Interviewer: The target is a carrier domain-containing protein from an unclassified Mesorhizobium, possibly just one domain of it: MDTLDLLRSALLEECGVEPNTVASSTHLLNDLDIDSLDLLRASYRIERTCGVKLPVQQWIALEYGDAAVEKSPFLVEEVCRYIEGVMNEPPGEKKFGVLGKD

The starting binder is a nanobody, numbered sequentially along its chain: QVQLAESGGGLVQAGGSLRLSCAASGRGFFVTPDGWFRQAPGKERDFVAGISLGSGSTYYADSVKGRFTITRDNYKNTLYLQMDSLKPEDTAVYYCKGKEFNFRRKEFYDVWGQGTLVTVSS

Modelled complex:
């Protein structure tokens, strides 16, 4: 399953966002006109589809808090990398404190 | 709509310890608890301890440094205040503060809990 296509599908179905406007460089909050309920519904759909819980609250804290971050966690490429990273974690050894866990 | 719920207050003897908790809950809202304040009778609400968003840096009022420890469990979205070596002067209503994110304005707004009473007897 292509992770970008998964994200595009969730944004279309839950937020009404056209898939062809969603590229690797797209910023979910700055470049798309979606609200908190849209984002929550999209995140729940992703969780149901691939089992990955998106840590939106921590991403907000990183983006709009006092930390210096190299890349915004709301860039599509960063969201996809997070999803793929969680899907590829070895089973049986989950650690608390991983950045992006709720 | 947004609720911060403090717990863990009570009566304790001087020299004792308490642990306060603050859980953030609410449908469709993004709230991060980030600080503790207290208000003694007849006084203004004073800063006790805080954790900055993003970096997680901790800050303490001089009157509590070395005795109180603030922590946040991001998984449970819960803020804690471990209070050791309590003094009668620590008697107050303790309030949890949090930051609610507004998606339209892209800004944080302060939200407050209802408070939990801590009484330290001499």
């Amino acid at each position: 399953m292509d992770t970008l296509d998964l994200l595009r599908s969730a944004l279309l179905e839950e937020c009404g966002v056209e898939p062809n406007t969603v590229a690797s460089s797209t910023h979910l909050l700055n470049d798309l006109d979606i609200d908190s309920l849209d984002l929550l519904r999209a995140s729940y759909r992703i969780e149901r589809t691939c089992g990955v819980k998106l840590p939106v609250q921590q991403w907000i804290a990183l983006e709009y808090g006092d930390a210096a971050v190299e890349k915004s966690p709301f860039l599509v490429e960063e969201v996809c990398r997070y999803i793929e990273g969680v899907m590829n974690e070895p089973p049986g050894e989950k650690k608390f404190g991983v950045l992006g866990k709720d | 709509q947004v609720q911060l719920a403090e717990s863990g207050g009570g009566l304790v003897q001087a020299g004792g310890s308490l642990r306060l908790s603050c859980a953030a809950s609410g449908r469709g809202f993004f709230v991060t608890p980030d600080g503790w304040f207290r208000q003694a009778p007849g006084k203004e609400r004073d800063f006790v301890a805080g954790i900055s968003l993003g970096s997680g840096s901790t800050y303490y009022a001089d009157s509590v440094k070395g005795r109180f420890t603030i922590t946040r469990d991001n998984y449970k979205n819960t803020l804690y205040l471990q209070m050791d070596s309590l003094k009668p002067e620590d008697t107050a209503v303790y309030y949890c503060k949090g930051k609610e994110f507004n998606f339209r304005r892209k800004e944080f707004y302060d939200v407050w809990g209802q408070g939990t009473l801590v009484t330290v007897s001499s």

Where does it sit?

Designer: On a mostly helical surface that includes the target's Ser36, Leu39, Leu40, Gln57, Ile60, Ala61 and Tyr64, bordered by loops carrying Leu29 and Asp66. All three CDRs and some framework residues reach it. The structures and affinity changes here all come from computer prediction, with nothing measured in a lab.

Interviewer: What does L53F+K106D do?

Designer: Predicted affinity falls sharply, and the nanobody has no reliable placement. Originally, Leu53 in CDR2 touches target Ala61 and shares a backbone hydrogen bond with target Asp66, while Lys106 in CDR3 lies against target Leu29 and Tyr64. Either the added bulk or the shorter, oppositely charged side chain could be responsible.

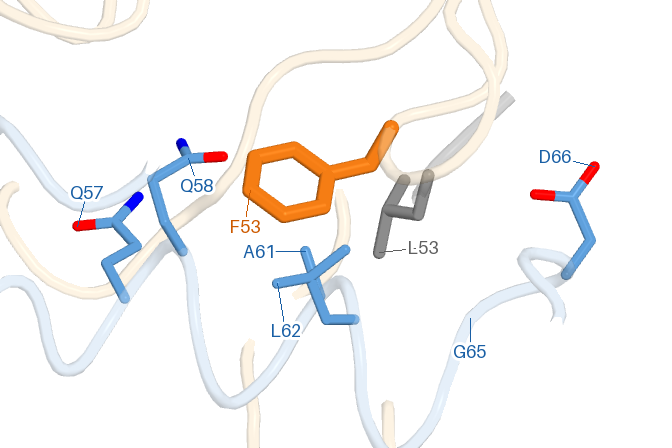
L53F overlaid on the earlier pose near target Ala61 and Asp66, with the old side chain gray, the new one orange and target residues blue. Here and below, any dashes link polar atoms that lie close in one sampled model; some don't hold up in repeat predictions, and the text doesn't count them.

Interviewer: And L53Y+F101I?

Designer: It is expected to reduce affinity greatly, and the pose is uncertain. Position 53 again gains a ring, while CDR3's Phe101 loses the one it rests on target Ile60 and Tyr64. Isoleucine may cover that pair poorly, but the two effects can't be separated.

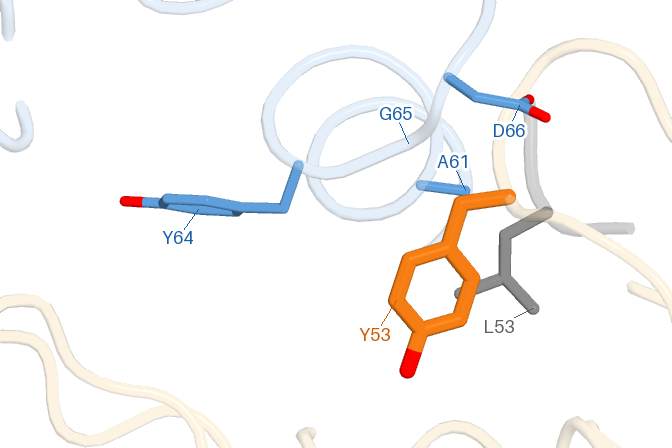
L53Y near target Ala61, Tyr64 and Asp66.

Interviewer: What about F103N+F108S?

Designer: Predicted affinity drops steeply, with no dependable pose. In the starting CDR3, Phe103 touches target Leu29, Asp35, Ser36, Leu39 and Ile60, and Phe108 covers target Ile60 and Tyr64. Two small polar replacements probably leave too much greasy surface uncovered.

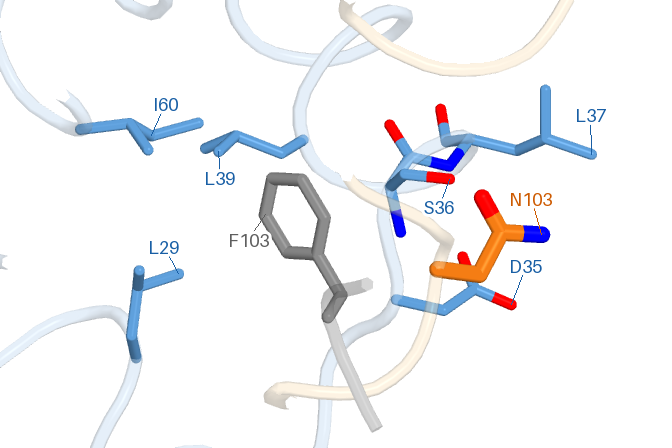
F103N overlaid on the earlier pose near target Leu29, Ser36, Leu39 and Ile60.

Interviewer: How does G54Y+S55Y fare?

Designer: Predicted affinity rises, making this the best design so far. In CDR2, Gly54 only grazes the target, whereas Tyr54 lies against target Ala61, Leu62 and Ala67 and forms a backbone hydrogen bond to Asp66. Tyr55 gives up serine's side-chain bond to target Asp66, keeps the backbone one and contacts Asp66 and Ala67. The added packing seems to outweigh the losses, which include Leu53's backbone-to-backbone bond.

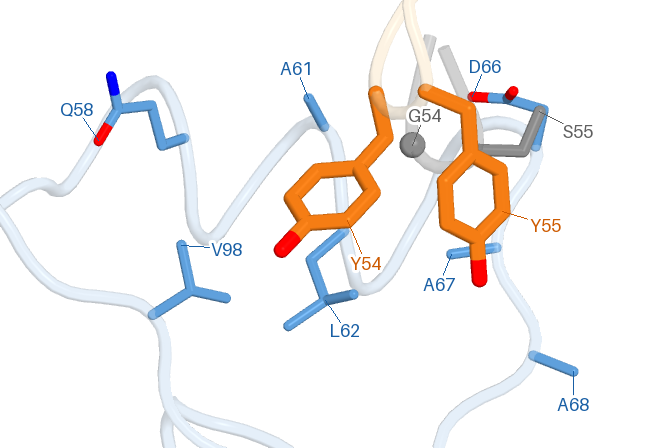
G54Y+S55Y beside target Ala61, Leu62, Asp66 and Ala67.

Interviewer: Building on that, F30Y+Y55D?

Designer: Predicted affinity falls a long way, and the placement becomes unreliable. CDR1's Phe30 had nestled among target Ser36, Leu40, Val56, Gln57 and Ile60, where a hydroxyl may be awkward to bury. Aspartate also removes the ring that position 55 laid against target Asp66 and Ala67.

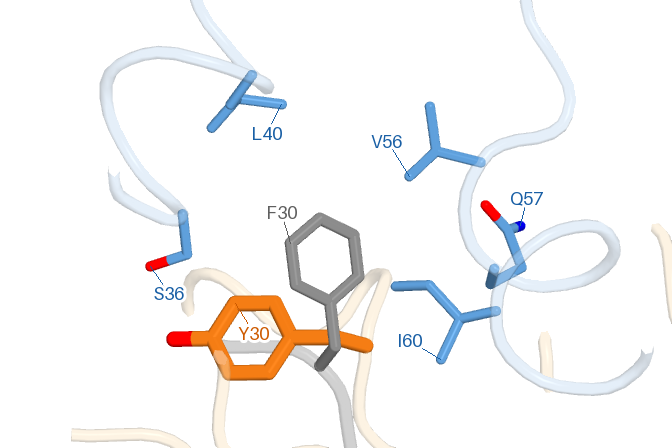
F30Y near target Leu40, Val56 and Ile60.

Interviewer: What happens with Y55L+F108V?

Designer: The pair is expected to reduce affinity heavily, and no clear pose emerges. Both changes trade a ring for a smaller hydrophobic group. Valine may be too short to span target Ile60 and Tyr64 as Phe108 does, though Leu55 could contribute too.

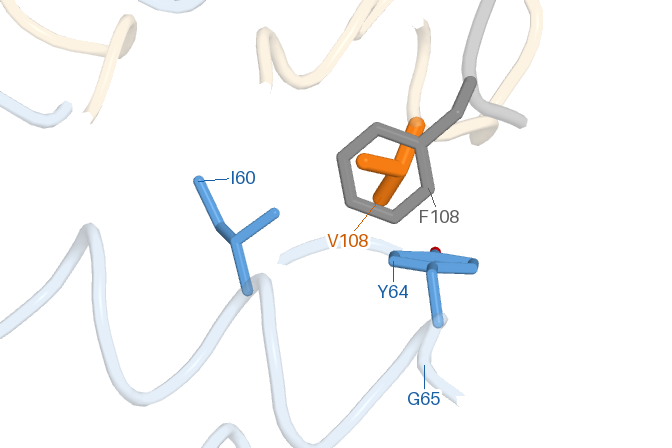
F108V near target Ile60 and Tyr64.

Interviewer: And G28D+Y54L?

Designer: Predicted affinity plunges, leaving the pose in doubt. CDR1's Gly28 had a backbone hydrogen bond to target Ser36, and a side chain might disturb that close approach. Leucine may also fail to replace Tyr54's broad contact with target Ala61, Leu62 and Ala67.

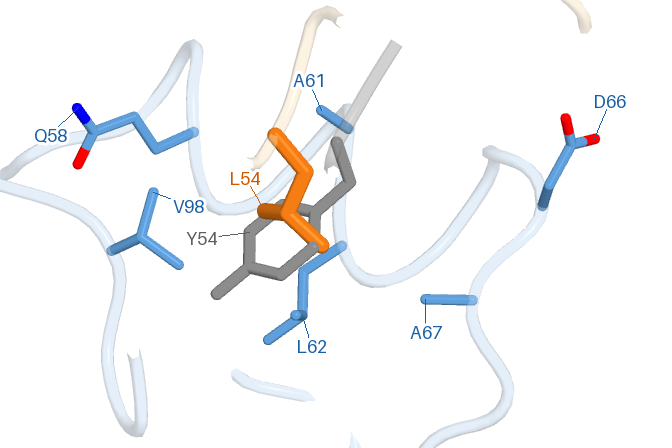
Y54L near target Ala61, Leu62 and Ala67.

Interviewer: What comes of T32L+Y55E?

Designer: It is expected to enhance affinity, and becomes the best design so far. In CDR1, Thr32's hydrogen bond to target Gln57 gives way to Leu32 packing against Gln57 and Ala61. Glu55 keeps the backbone bond to target Asp66 but brings two negative charges close, so the leucine is the easier change to rationalize. Several hydrogen bonds disappear elsewhere, while framework Asn74 gains contacts with target Gln58 and Phe96, and framework Tyr75 a backbone bond to target Lys53.

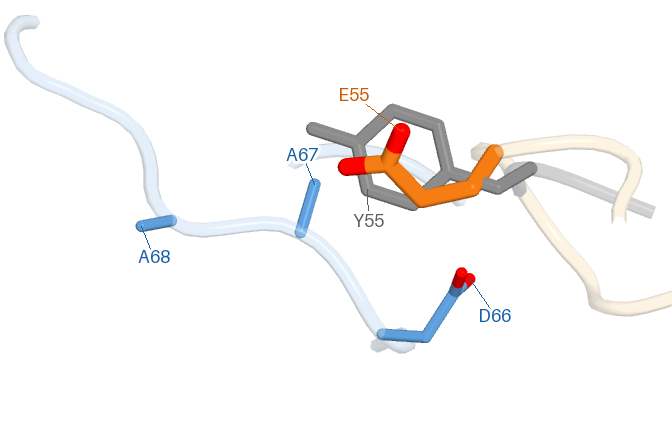
Y55E beside target Asp66 and Ala67.

Interviewer: From there, S52N+Y54M?

Designer: Predicted affinity is much lower, and the pose moves. CDR2's Ser52 had hydrogen-bonded to target Asp66, but Asn52 finds no stable partner. Met54 still touches target Ala61, Leu62 and Ala67, yet no longer Val98 or Lys101. Binder positions 53, 54 and 55 all lose their backbone bonds to target Asp66, suggesting the loop has slipped its anchor.

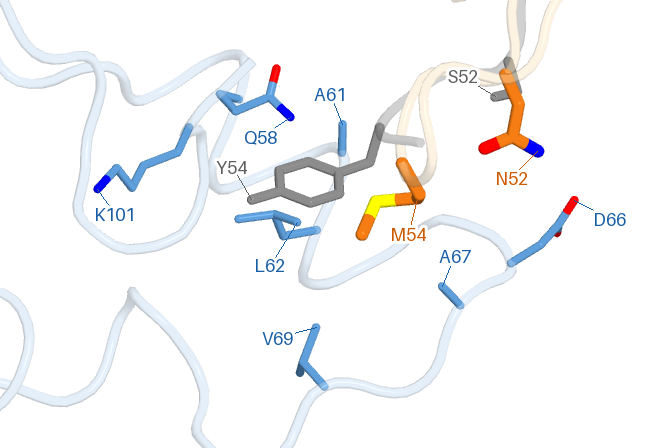
S52N+Y54M near target Ala61, Leu62, Asp66 and Ala67.

Interviewer: How about L32F+F103Y?

Designer: A large fall in affinity is predicted. Phe32 keeps target Gln57 but touches Ile60 instead of Ala61, while Tyr103 exchanges target Ile60 for Asp35. Tyr54 also loses target Val98. The larger side chains may nudge the nanobody out of its fit.

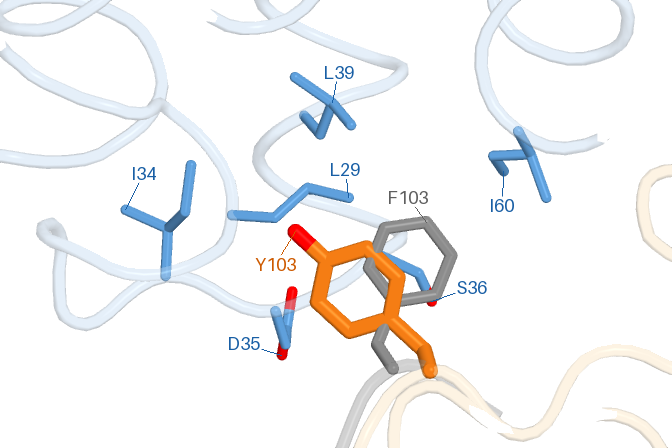
F103Y near target Leu29, Asp35, Leu39 and Ile60.

Interviewer: And L53F+E55W?

Designer: Predicted affinity falls drastically, with no trustworthy pose. Both original residues make backbone hydrogen bonds to target Asp66, and two big rings may distort that part of CDR2. Tyrosine was tolerated at 55, so suspicion leans toward Phe53, without proof.

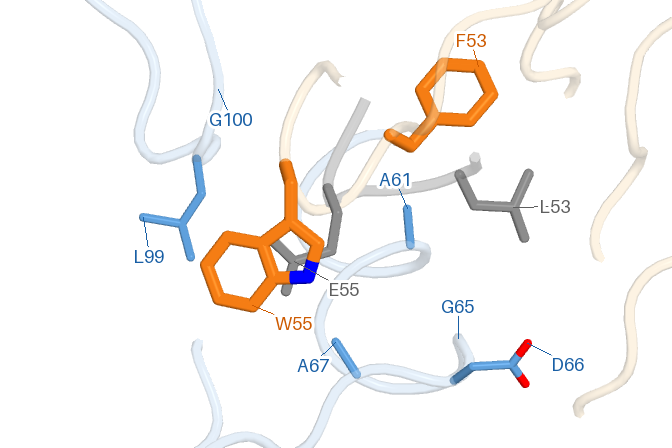
L53F+E55W near target Ala61, Asp66 and Ala67.

Interviewer: What does F30W+F103T do?

Designer: Predicted affinity stays about level, so the best design so far stands. Trp30 keeps target Ser36, Val56 and Ile60, and reaches Leu39 instead of Leu40. Thr103 touches only target Ser36, but the binder's Phe101 and Lys106 gain interactions with target Leu29, perhaps compensating. A ring at 103 appears dispensable in this combination.

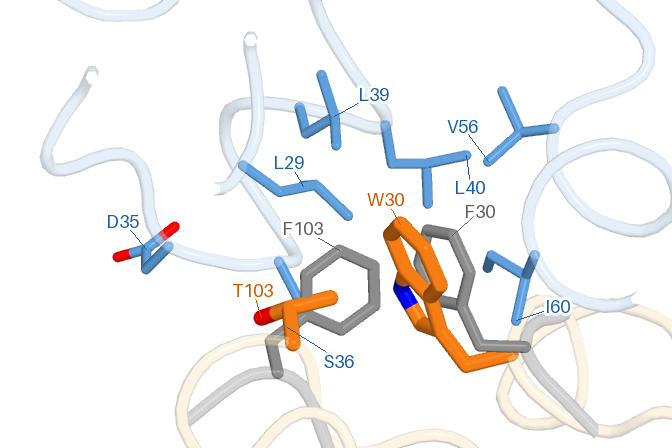
F30W+F103T near target Ser36, Leu39, Val56 and Ile60.

Interviewer: What about F30Y+L32K?

Designer: These changes are expected to reduce affinity substantially. Tyr30 touches target Gln57 and Ile60 but leaves Ser36, Leu40 and Val56. Lys32 makes no lasting contact where leucine covered target Gln57 and Ala61. Polar tips seem poorly suited to this largely nonpolar stretch.

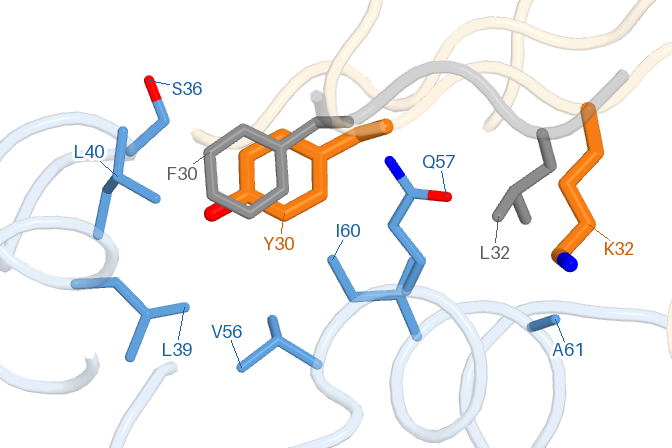
F30Y+L32K near target Leu40, Gln57, Ile60 and Ala61.

Interviewer: And S52D+L53I?

Designer: Predicted affinity drops markedly. Asp52 loses serine's hydrogen bond to target Asp66, whose like charge may repel it. Ile53 touches target Ala61, but neither it nor Tyr54 retains a backbone bond to target Asp66. Even this modest reshaping appears to loosen CDR2.

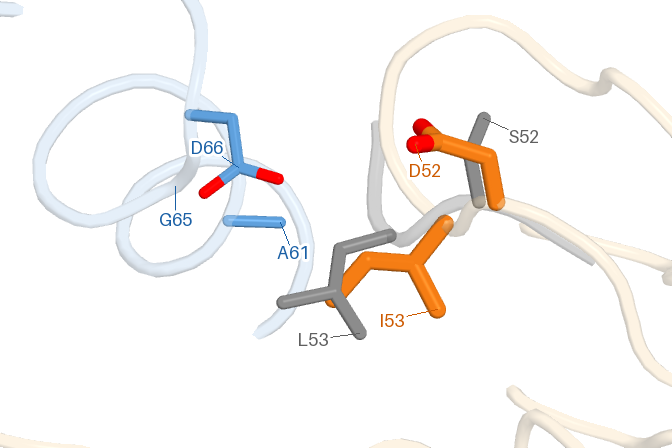
S52D+L53I near target Ala61, Gly65 and Asp66.

Interviewer: How does F30I+F103M turn out?

Designer: Predicted affinity rises, and this is now the best design so far. Ile30 keeps target Ser36 and Leu40 while releasing Val56 and Ile60. Met103 also leaves target Ile60, but adds Ile34 and Asp35 to Leu29, Ser36 and Leu39. The binder's Gly28 regains its backbone bond to target Ser36, though its Phe29 loses contacts. Slimmer side chains may let both loops settle around target Ser36, but neither change can be credited alone.

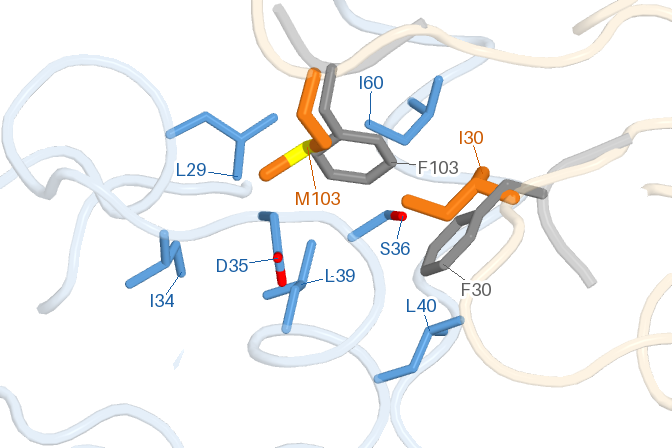
F30I+F103M beside target Leu29, Ile34, Ser36, Leu39 and Leu40.

Interviewer: On that design, G28S+F101Y?

Designer: Predicted affinity falls severely, and the pose is unresolved. Serine could restrict the backbone that Gly28 offers to target Ser36, or a hydroxyl could upset Phe101's fit against target Ile60 and Tyr64.

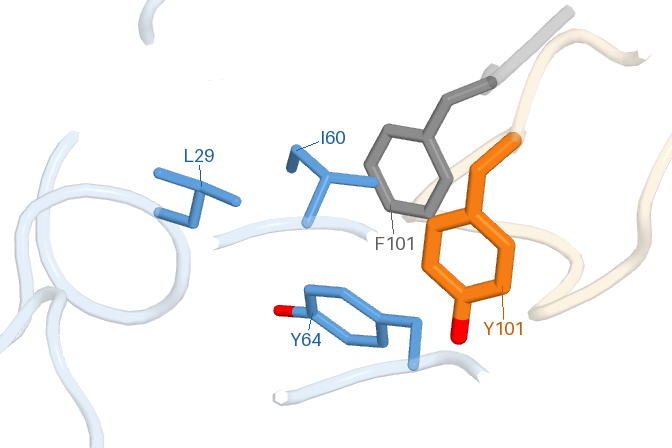
F101Y overlaid on the earlier pose near target Leu29, Ile60 and Tyr64.

Interviewer: And L32I+Y54N?

Designer: It is expected to reduce affinity, so it isn't kept. Ile32 touches target Gln57 and Ala61, as leucine does. Asn54 hydrogen-bonds to the backbone of target Ala61 and Ala67, but loses the packing on Ala67 and the bond to Asp66, while Tyr75 loses its bond to target Lys53. The new polar bonds apparently don't make up the difference.

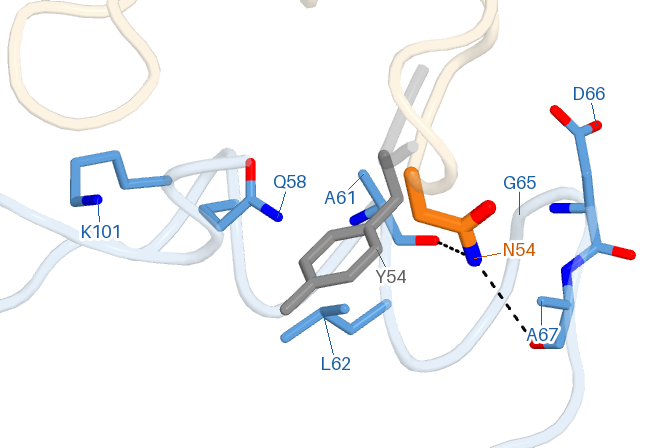
Y54N near target Ala61, Leu62, Asp66 and Ala67.

Interviewer: Which design is best overall?

Designer: The one carrying F30I+T32L+G54Y+S55E+F103M. Its predicted affinity is far above the start's, and its interface is modelled with confidence: QVQLAESGGGLVQAGGSLRLSCAASGRGFIVLPDGWFRQAPGKERDFVAGISLYEGSTYYADSVKGRFTITRDNYKNTLYLQMDSLKPEDTAVYYCKGKEFNMRRKEFYDVWGQGTLVTVSS

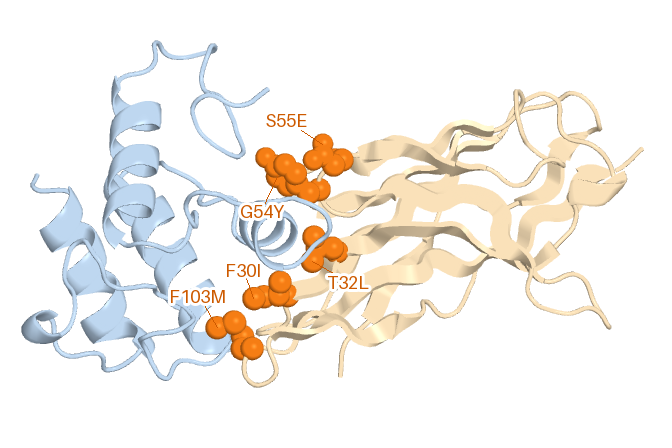
The final complex, with the target pale blue, the binder pale orange and the changed side chains as orange spheres.

Interviewer: What does this target want from a binder?

Designer: The predictions favor hydrophobic cover on its helices, with hydrogen bonds at the edges. That means phenylalanines at binder positions 101 and 108 over target Ile60 and Tyr64, with Lys106 alongside; a flexible methionine at 103 near target Leu29 and Leu39; isoleucine at 30 against target Leu40; and leucine at 32 against target Gln57 and Ala61.

At the edges, they favor Gly28 beside target Ser36, and a CDR2 that keeps Ser52 and Leu53, with Tyr54 covering target Ala61, Leu62 and Ala67 and bonding to Asp66. Position 55 accepts serine, tyrosine or glutamate. Framework Asn74, Tyr75 and Asn77 add support.

They disfavor rings at 53, tyrosine at 30 or 103, lysine or phenylalanine at 32, and replacing Gly28, Ser52, Tyr54, Phe101 or Phe108. Since every change comes paired with another, each single-position preference remains an inference.